The target is the RNA polymerase sigma factor RpoE from Myxococcota: MVAQDYEFVWRVLRRFGLSTDEAADATQEVFTVLAARIADVHPDAVKTFLFQTARNLASNARRARARRPRQAEDDELETHPDPNPNPESLANEGERRRLLDSLLERLPEDLRAVIVLCEFENATLVEAGLLLDIPRGTVASRLRRARALLAAWMRGAAPSSFEEETP

The starting design is an 80-residue minibinder: MSVEEEYKRAKALLRRSKENYRKLMAFVEENKGTKDPVKKAQREIGLELLEFLQPYQRELREIIRALKKKMKEEKKKKKQ

Predicted complex (target, then binder):
Amino acid sequence: MVAQDYEFVWRVLRRFGLSTDEAADATQEVFTVLAARIADVHPDAVKTFLFQTARNLASNARRARARRPRQAEDDELETHPDPNPNPESLANEGERRRLLDSLLERLPEDLRAVIVLCEFENATLVEAGLLLDIPRGTVASRLRRARALLAAWMRGAAPSSFEEETP
Amino acid sequence: MSVEEEYKRAKALLRRSKENYRKLMAFVEENKGTKDPVKKAQREIGLELLEFLQPYQRELREIIRALKKKMKEEKKKKKQ
């Protein structure tokens, strides 16, 4: 039980942008928090508790990184590849994974959460709604919007290096 | 982060983990033989968590020992 949820928590933290080492440390903290609260958490809600605790820790880790001056990563993303990579140059699985991770980091957090659960963790709309404490219809609309944003960013990265998309 | 800040954080993590371990152990013992299905399931999860927390605490103690040694070495260099 705990072992399966450990891997789930670690994967969620990775998809929320933590490094391999950061995710390992944060996973330990998630289960430490559960241990402190076990008497207050219904057994049917343990996975929800773990997921929400992981989201909170990832949000805190992101704020700690925001101390970096002027968002140097934004400058590097924005200014430096003269040619956009086309889909054929992304055929390598490792390169596709890195591109997807960078696009996931651009999603608003609430949209990223539904993508992580429904696309990576294979949650149904109902299961994701329970984990996120939102109606199933809200999961569906967020998933649709998240997919549309990812598709649009993939088109911008692949078909046009000179397109002005931002006003 | 400085060695001193890492040391303080590791000590805080260990203190919190030890406190949580104590509370979890008390919960597990208090509910031994319970007929309440919710508490029975929570107790089973609690037993797994106790097994998880022990190696974590050992790791923290080793980290604390290493950091303490490093701080002593830095203090020696300052005296020179």

Every structure and outcome here is a computational prediction, judged at the interface rather than measured.

Two binder helices lie against a largely helical patch of the target. From the first, N20, L24 and F27 meet target A35, A36, I38 and A39. On the second, V38 and A41 rest against the target's H42–P43 loop, while Q42 hydrogen-bonds to the backbone of target I38 and V41. Binder I45, E48, L49, F52, L53 and Y56 continue across a surface that includes target V2, Y6, Q28, F31 and L34.

Each step mutates the parent, the best design so far, and is compared with it. Mutated positions always belong to the binder.

If the parent acquires F27Y and E48A, which way would binding move?

Prediction: Downward, most likely. Y27 still lies against target I38 and A39, but brings a hydroxyl to a nonpolar spot. A48 touches target V2 without the glutamate's hydrogen bond to its backbone. Either change could be responsible, and the parent stays.

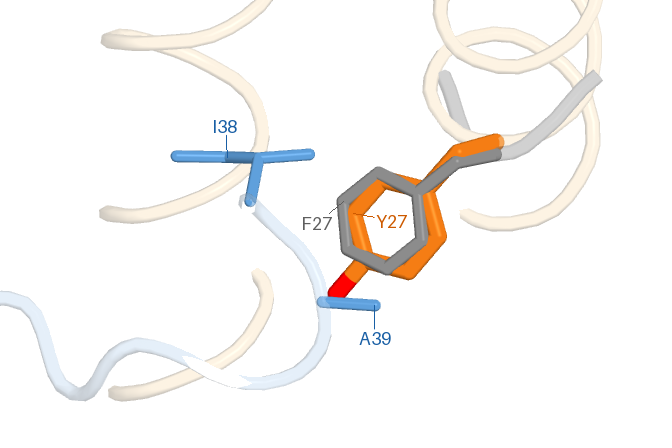
F27Y beside target I38 and A39, with the old side chain gray, the new one orange and target residues blue. Dashes in these pictures mark polar contacts in a single prediction; the text follows the consensus of the predictions, so the two can differ.

L49K: keep or toss, binding-wise?

Prediction: Toss; binding worsens sharply. L49 nestles among target F31, L34 and A35, and with lysine there the binder has no reliable placement. Burying a charge in this hydrophobic patch is the likely problem.

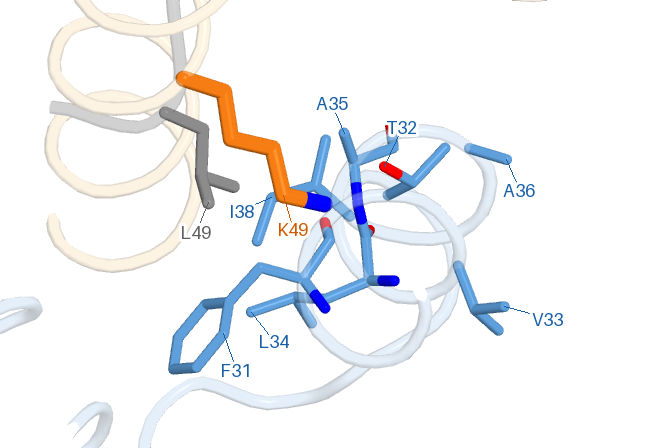
L49K laid onto the parent's pose, near target F31, L34, A35 and I38.

Classify the effect of V38L on binding as increased, decreased or unchanged.

Prediction: Decreased. Leucine meets target H42 and P43 just as valine does, so the contacts leave the loss unexplained. The smaller side chain may fit this loop better, and it stays.

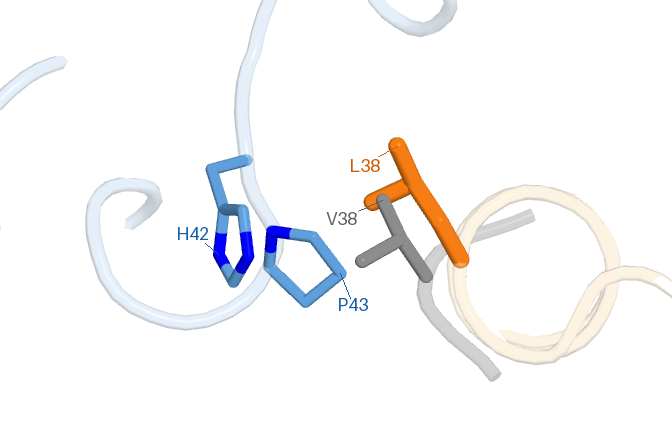
V38L with target H42 and P43.

Suppose the parent gains E48L and F52L. Where does binding go?

Prediction: Steeply downward, so neither is adopted. L48 touches target V2 but cannot hydrogen-bond to its backbone. L52 retains target Y6 and F31 but misses Q28, which the larger ring reaches. This step cannot divide the cost between them.

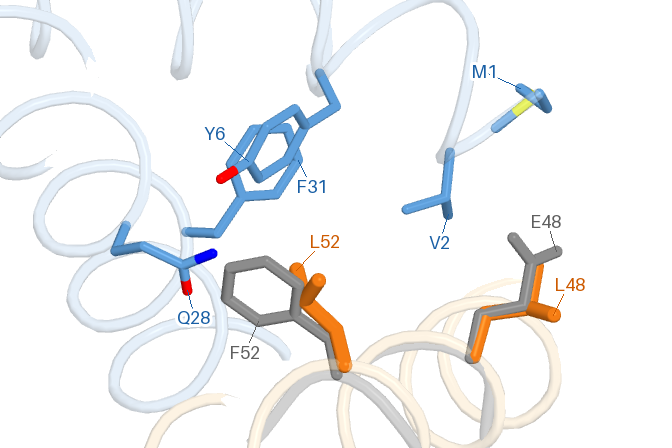
E48L and F52L among target M1, V2, Y6, Q28 and F31.

Keep or toss F52L together with L60K?

Prediction: Keep; binding improves, and this becomes the parent. L52 again holds target Y6 and F31 while giving up Q28. Where L60 has no stable contact, K60 forms a salt bridge with target D25. That charge pairing plausibly supplies the gain, though it is not tested alone. Since F52L appears in both steps, suspicion for the previous loss shifts toward E48L.

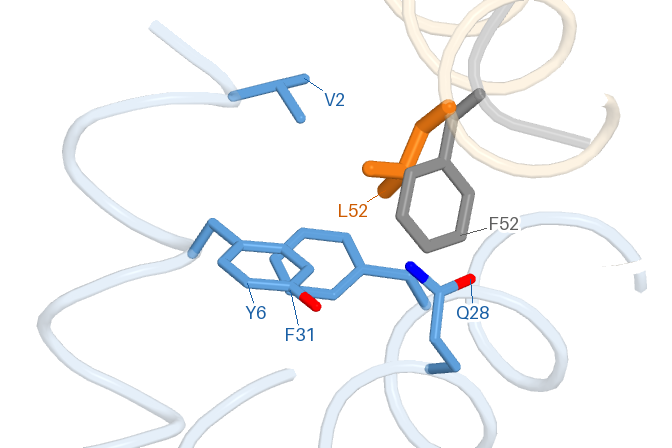
F52L with target V2, Y6, Q28 and F31.

Do L24V and L53S leave binding increased, decreased or unchanged?

Prediction: Decreased, and both are dropped. The shorter V24 touches target A35 in place of I38. L53 only grazes target Q28, T32 and A35, and serine makes no lasting contact. Both mutations remove nonpolar bulk, which may loosen the fit.

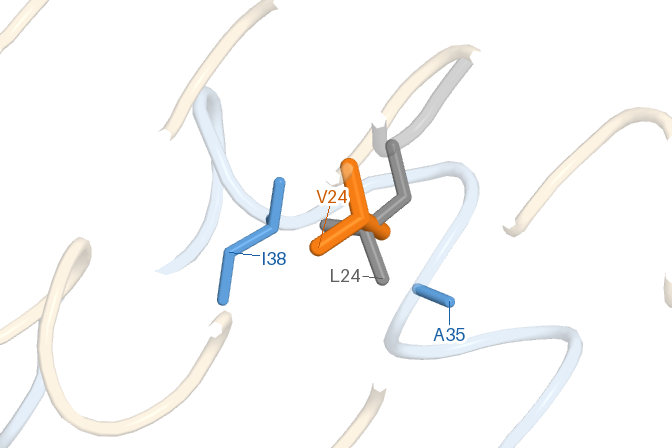
L24V beside target A35 and I38.

With N20V and L24K in the parent, which direction would binding take?

Prediction: Far downward, so the parent stands. N20 sits against target T32 and A36, and L24 against I38, but the variant finds no convincing binding position. Lysine may put charge on a nonpolar surface, and branched valine may crowd the target helix; their effects cannot be separated.

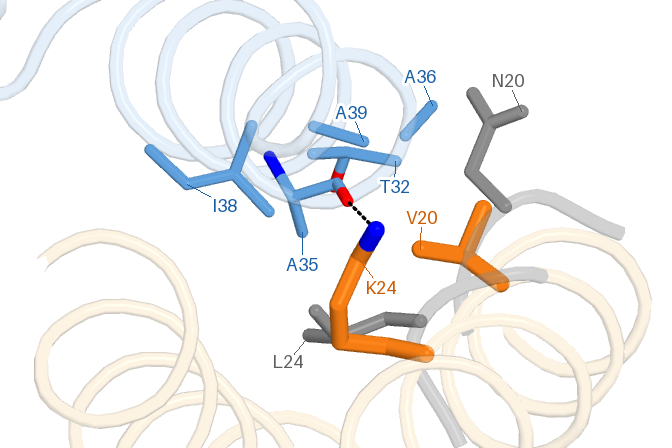
N20V and L24K near target T32, A35, A36, I38 and A39.

For binding, is Y56Q one to keep or toss?

Prediction: Either; binding is about the same, and Y56 remains. Glutamine preserves the contact with target Q28 and adds a hydrogen bond to target Y6, while binder I45 loses target M1. An aromatic ring seems dispensable at this polar edge.

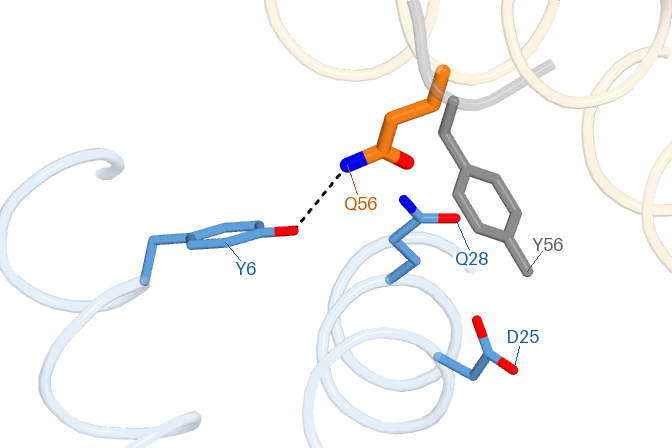
Y56Q with target Y6, D25 and Q28.

Classify binding after E6K and Y56N: increased, decreased or unchanged?

Prediction: Decreased, so neither carries forward. Binder position 6 has no consistent target contact in either form. N56 still meets target Q28, but lacks glutamine's hydrogen bond to Y6, perhaps because it is shorter. Elsewhere, binder E5 gains a salt bridge with target R68 and binder L13 reaches target D25, so the contacts do not readily explain the decline.

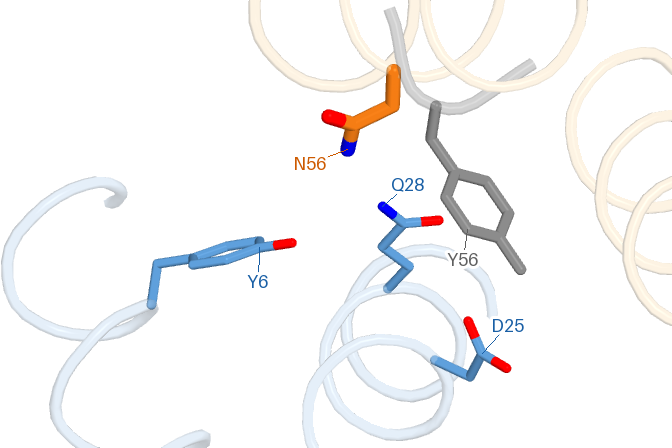
Y56N with target Y6, D25 and Q28.

Imagine adding E48D and K60Y to the parent. How would binding shift?

Prediction: Downward, most likely, leaving the parent in place. D48 touches target V2, but the shorter acid loses the backbone hydrogen bond. Y60 hydrogen-bonds to target D25 and leans on Q28, replacing a salt bridge with neutral contacts. Either exchange could account for the loss.

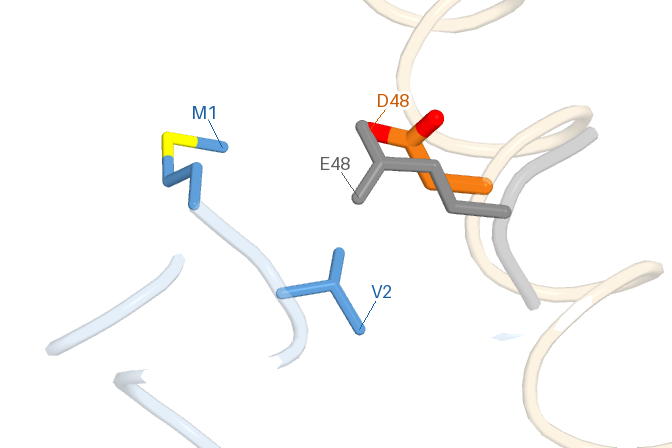
E48D next to target M1 and V2.

Q42I: keep or toss?

Prediction: Toss; binding is much worse. Glutamine hydrogen-bonds to the backbone of target I38 and V41, where a helix gives way to a loop. Isoleucine touches target I38 and P43 but loses those bonds and the A39 contact, and binder I45 loses target I38. A side chain branched near the backbone may fit this corner poorly.

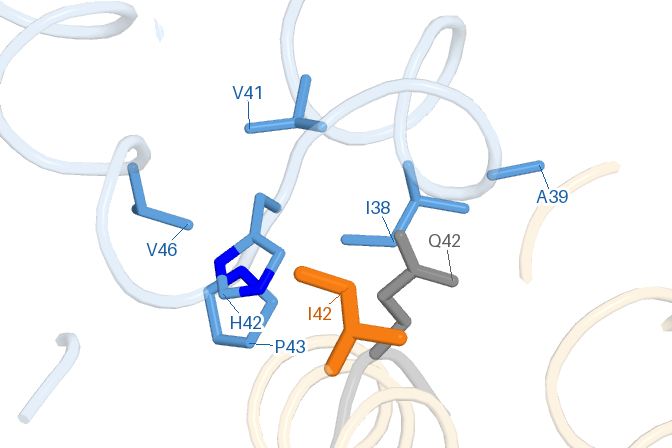
Q42I among target I38, A39, V41, H42, P43 and V46.

Is binding increased, decreased or unchanged by R16I with A41V?

Prediction: Decreased, and the pair is discarded. R16 forms a salt bridge with target E29, whereas I16 finds no regular partner. V41 on the binder touches target P43 as alanine does, but binder I45 loses that proline. The missing charge pair is a likely cost, though the added bulk could contribute.

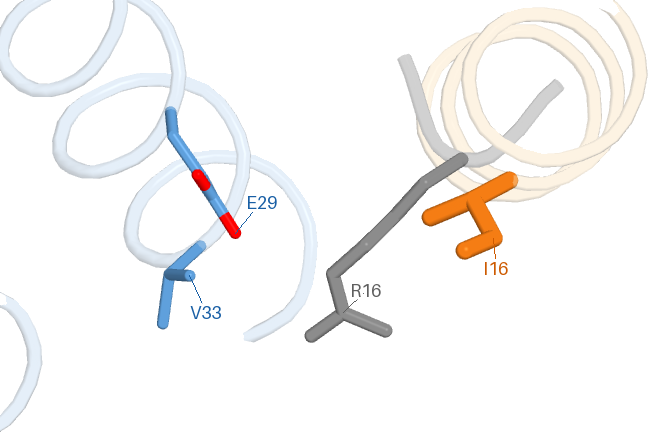
R16I near target E29 and V33.

If the parent takes on N20A, which way does binding head?

Prediction: Upward, making this the new parent. Alanine meets the same target residues as asparagine, T32 and A36. Elsewhere, binder L13 gains target E29, and binder Y56 hydrogen-bonds to target D25. A small, helix-favoring residue may let the two proteins settle closer together.

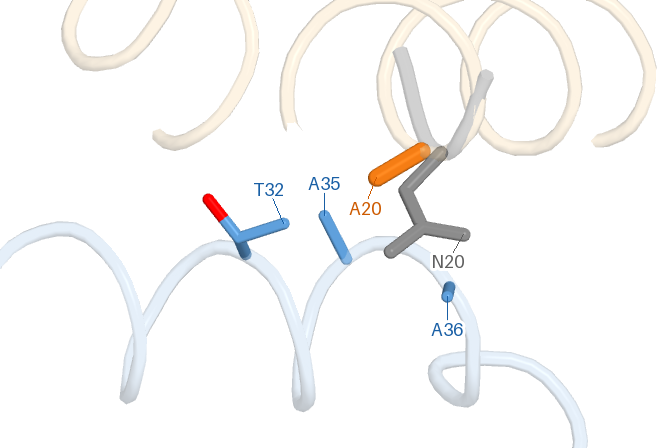
N20A against target T32, A35 and A36.

Would you keep or toss Q42M for binding?

Prediction: Either; binding hardly changes, and Q42 stays. Methionine gives up the backbone hydrogen bonds to target I38, A39 and V41, and instead nestles among I38, V41, P43 and V46. Binder I45 loses target I38 and P43. Unlike isoleucine, a long, flexible side chain seems able to trade hydrogen bonds for nonpolar contact here.

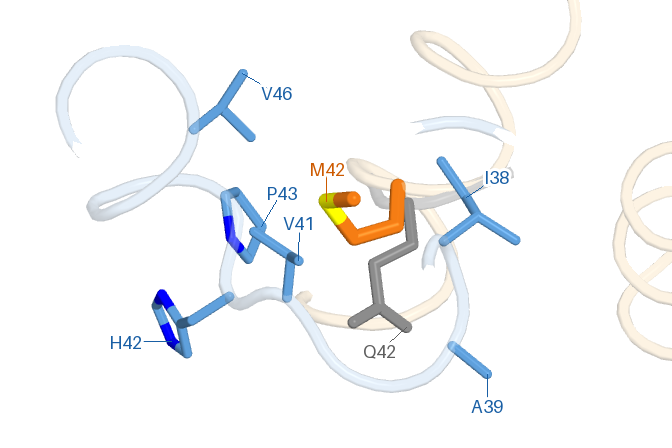
Q42M among target I38, A39, V41, H42, P43 and V46.

Classify the effect of A20N plus Y56D as increased, decreased or unchanged binding.

Prediction: Greatly decreased, so both are rejected. N20 touches target A36 but not T32. D56 loses the hydrogen bond to target D25 and only brushes Q28. The binder's K60 salt bridge to D25 also disappears, as do its L13 contact with target E29 and L24 contact with target A35. Restoring asparagine undoes an earlier gain, and an acid near D25 probably adds repulsion.

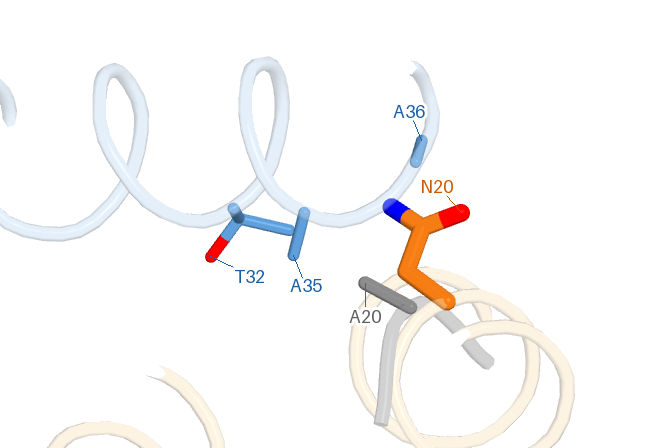
A20N against target T32, A35 and A36.

Were the parent to carry E48R, where would binding move?

Prediction: Probably nowhere, and E48 is retained. Arginine touches target V2 without the backbone hydrogen bond, so neither that bond nor the negative charge appears essential. Alanine, leucine and aspartate all appear in poorer designs, hinting that a long polar side chain suits this site, but each comes with a second mutation.

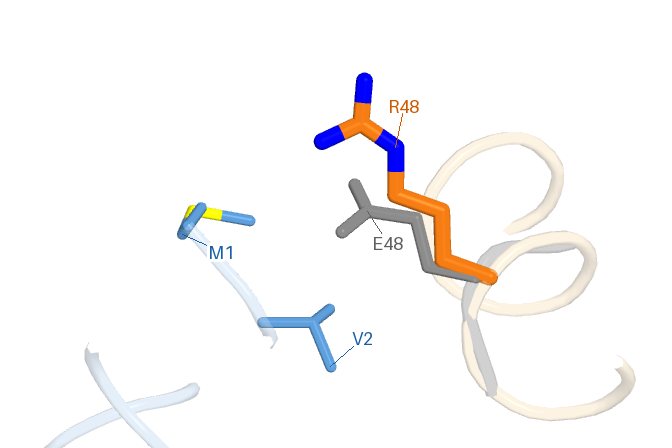
E48R next to target M1 and V2.

M1F with L53F: keep or toss?

Prediction: Either; binding is roughly level, and the parent stays. Binder F1 reaches target R68, where methionine has no steady partner. F53 rests on target T32 and A35, which leucine only skims. Binder L52 gains target V2 and a backbone hydrogen bond with target Q28, while binder L13 loses target E29. The added contacts bring no clear net benefit.

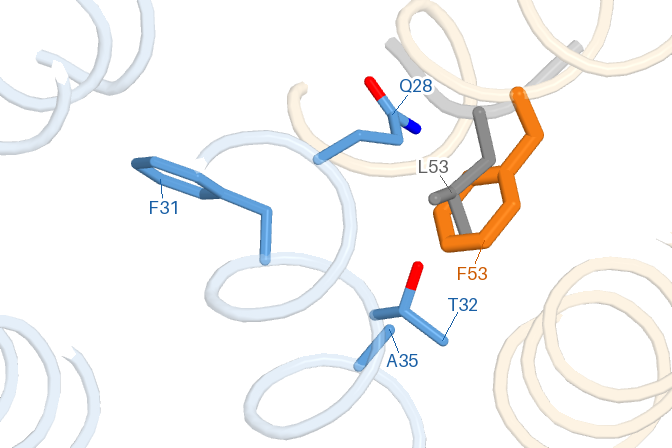
L53F with target Q28, F31, T32 and A35.

The best design overall carries N20A, F52L and L60K: MSVEEEYKRAKALLRRSKEAYRKLMAFVEENKGTKDPVKKAQREIGLELLELLQPYQREKREIIRALKKKMKEEKKKKKQ

Its interface is modelled with confidence, and its predicted binding is far better than that of the start.

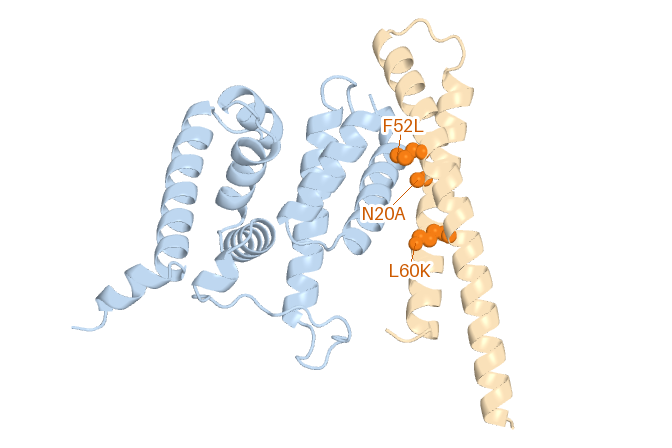
The final complex, with the target pale blue, the binder pale orange and side chains that differ from the start as orange spheres.

The predictions favor a nonpolar center: binder L49 against target F31, L34 and A35, supported by L24, F27 and I45 around target I38, and by L52 at target Y6 and F31. They favor small side chains where the fit looks close, with alanine at binder position 20 facing target T32 and A36, and V38 and A41 by the target's loop. Binder position 42 accepts long, unbranched glutamine or methionine, and position 48 glutamate or arginine.

At the acidic edge, the favored arrangement pairs binder R16 with target E29 and binder K60 with target D25, with tyrosine or glutamine at position 56. The clearest things to avoid are lysine at 49, isoleucine at 42 and, less severely, leucine at 38. On the weaker evidence of paired mutations, the predictions also discourage charge at 24, an acid at 56 and the loss of either salt bridge.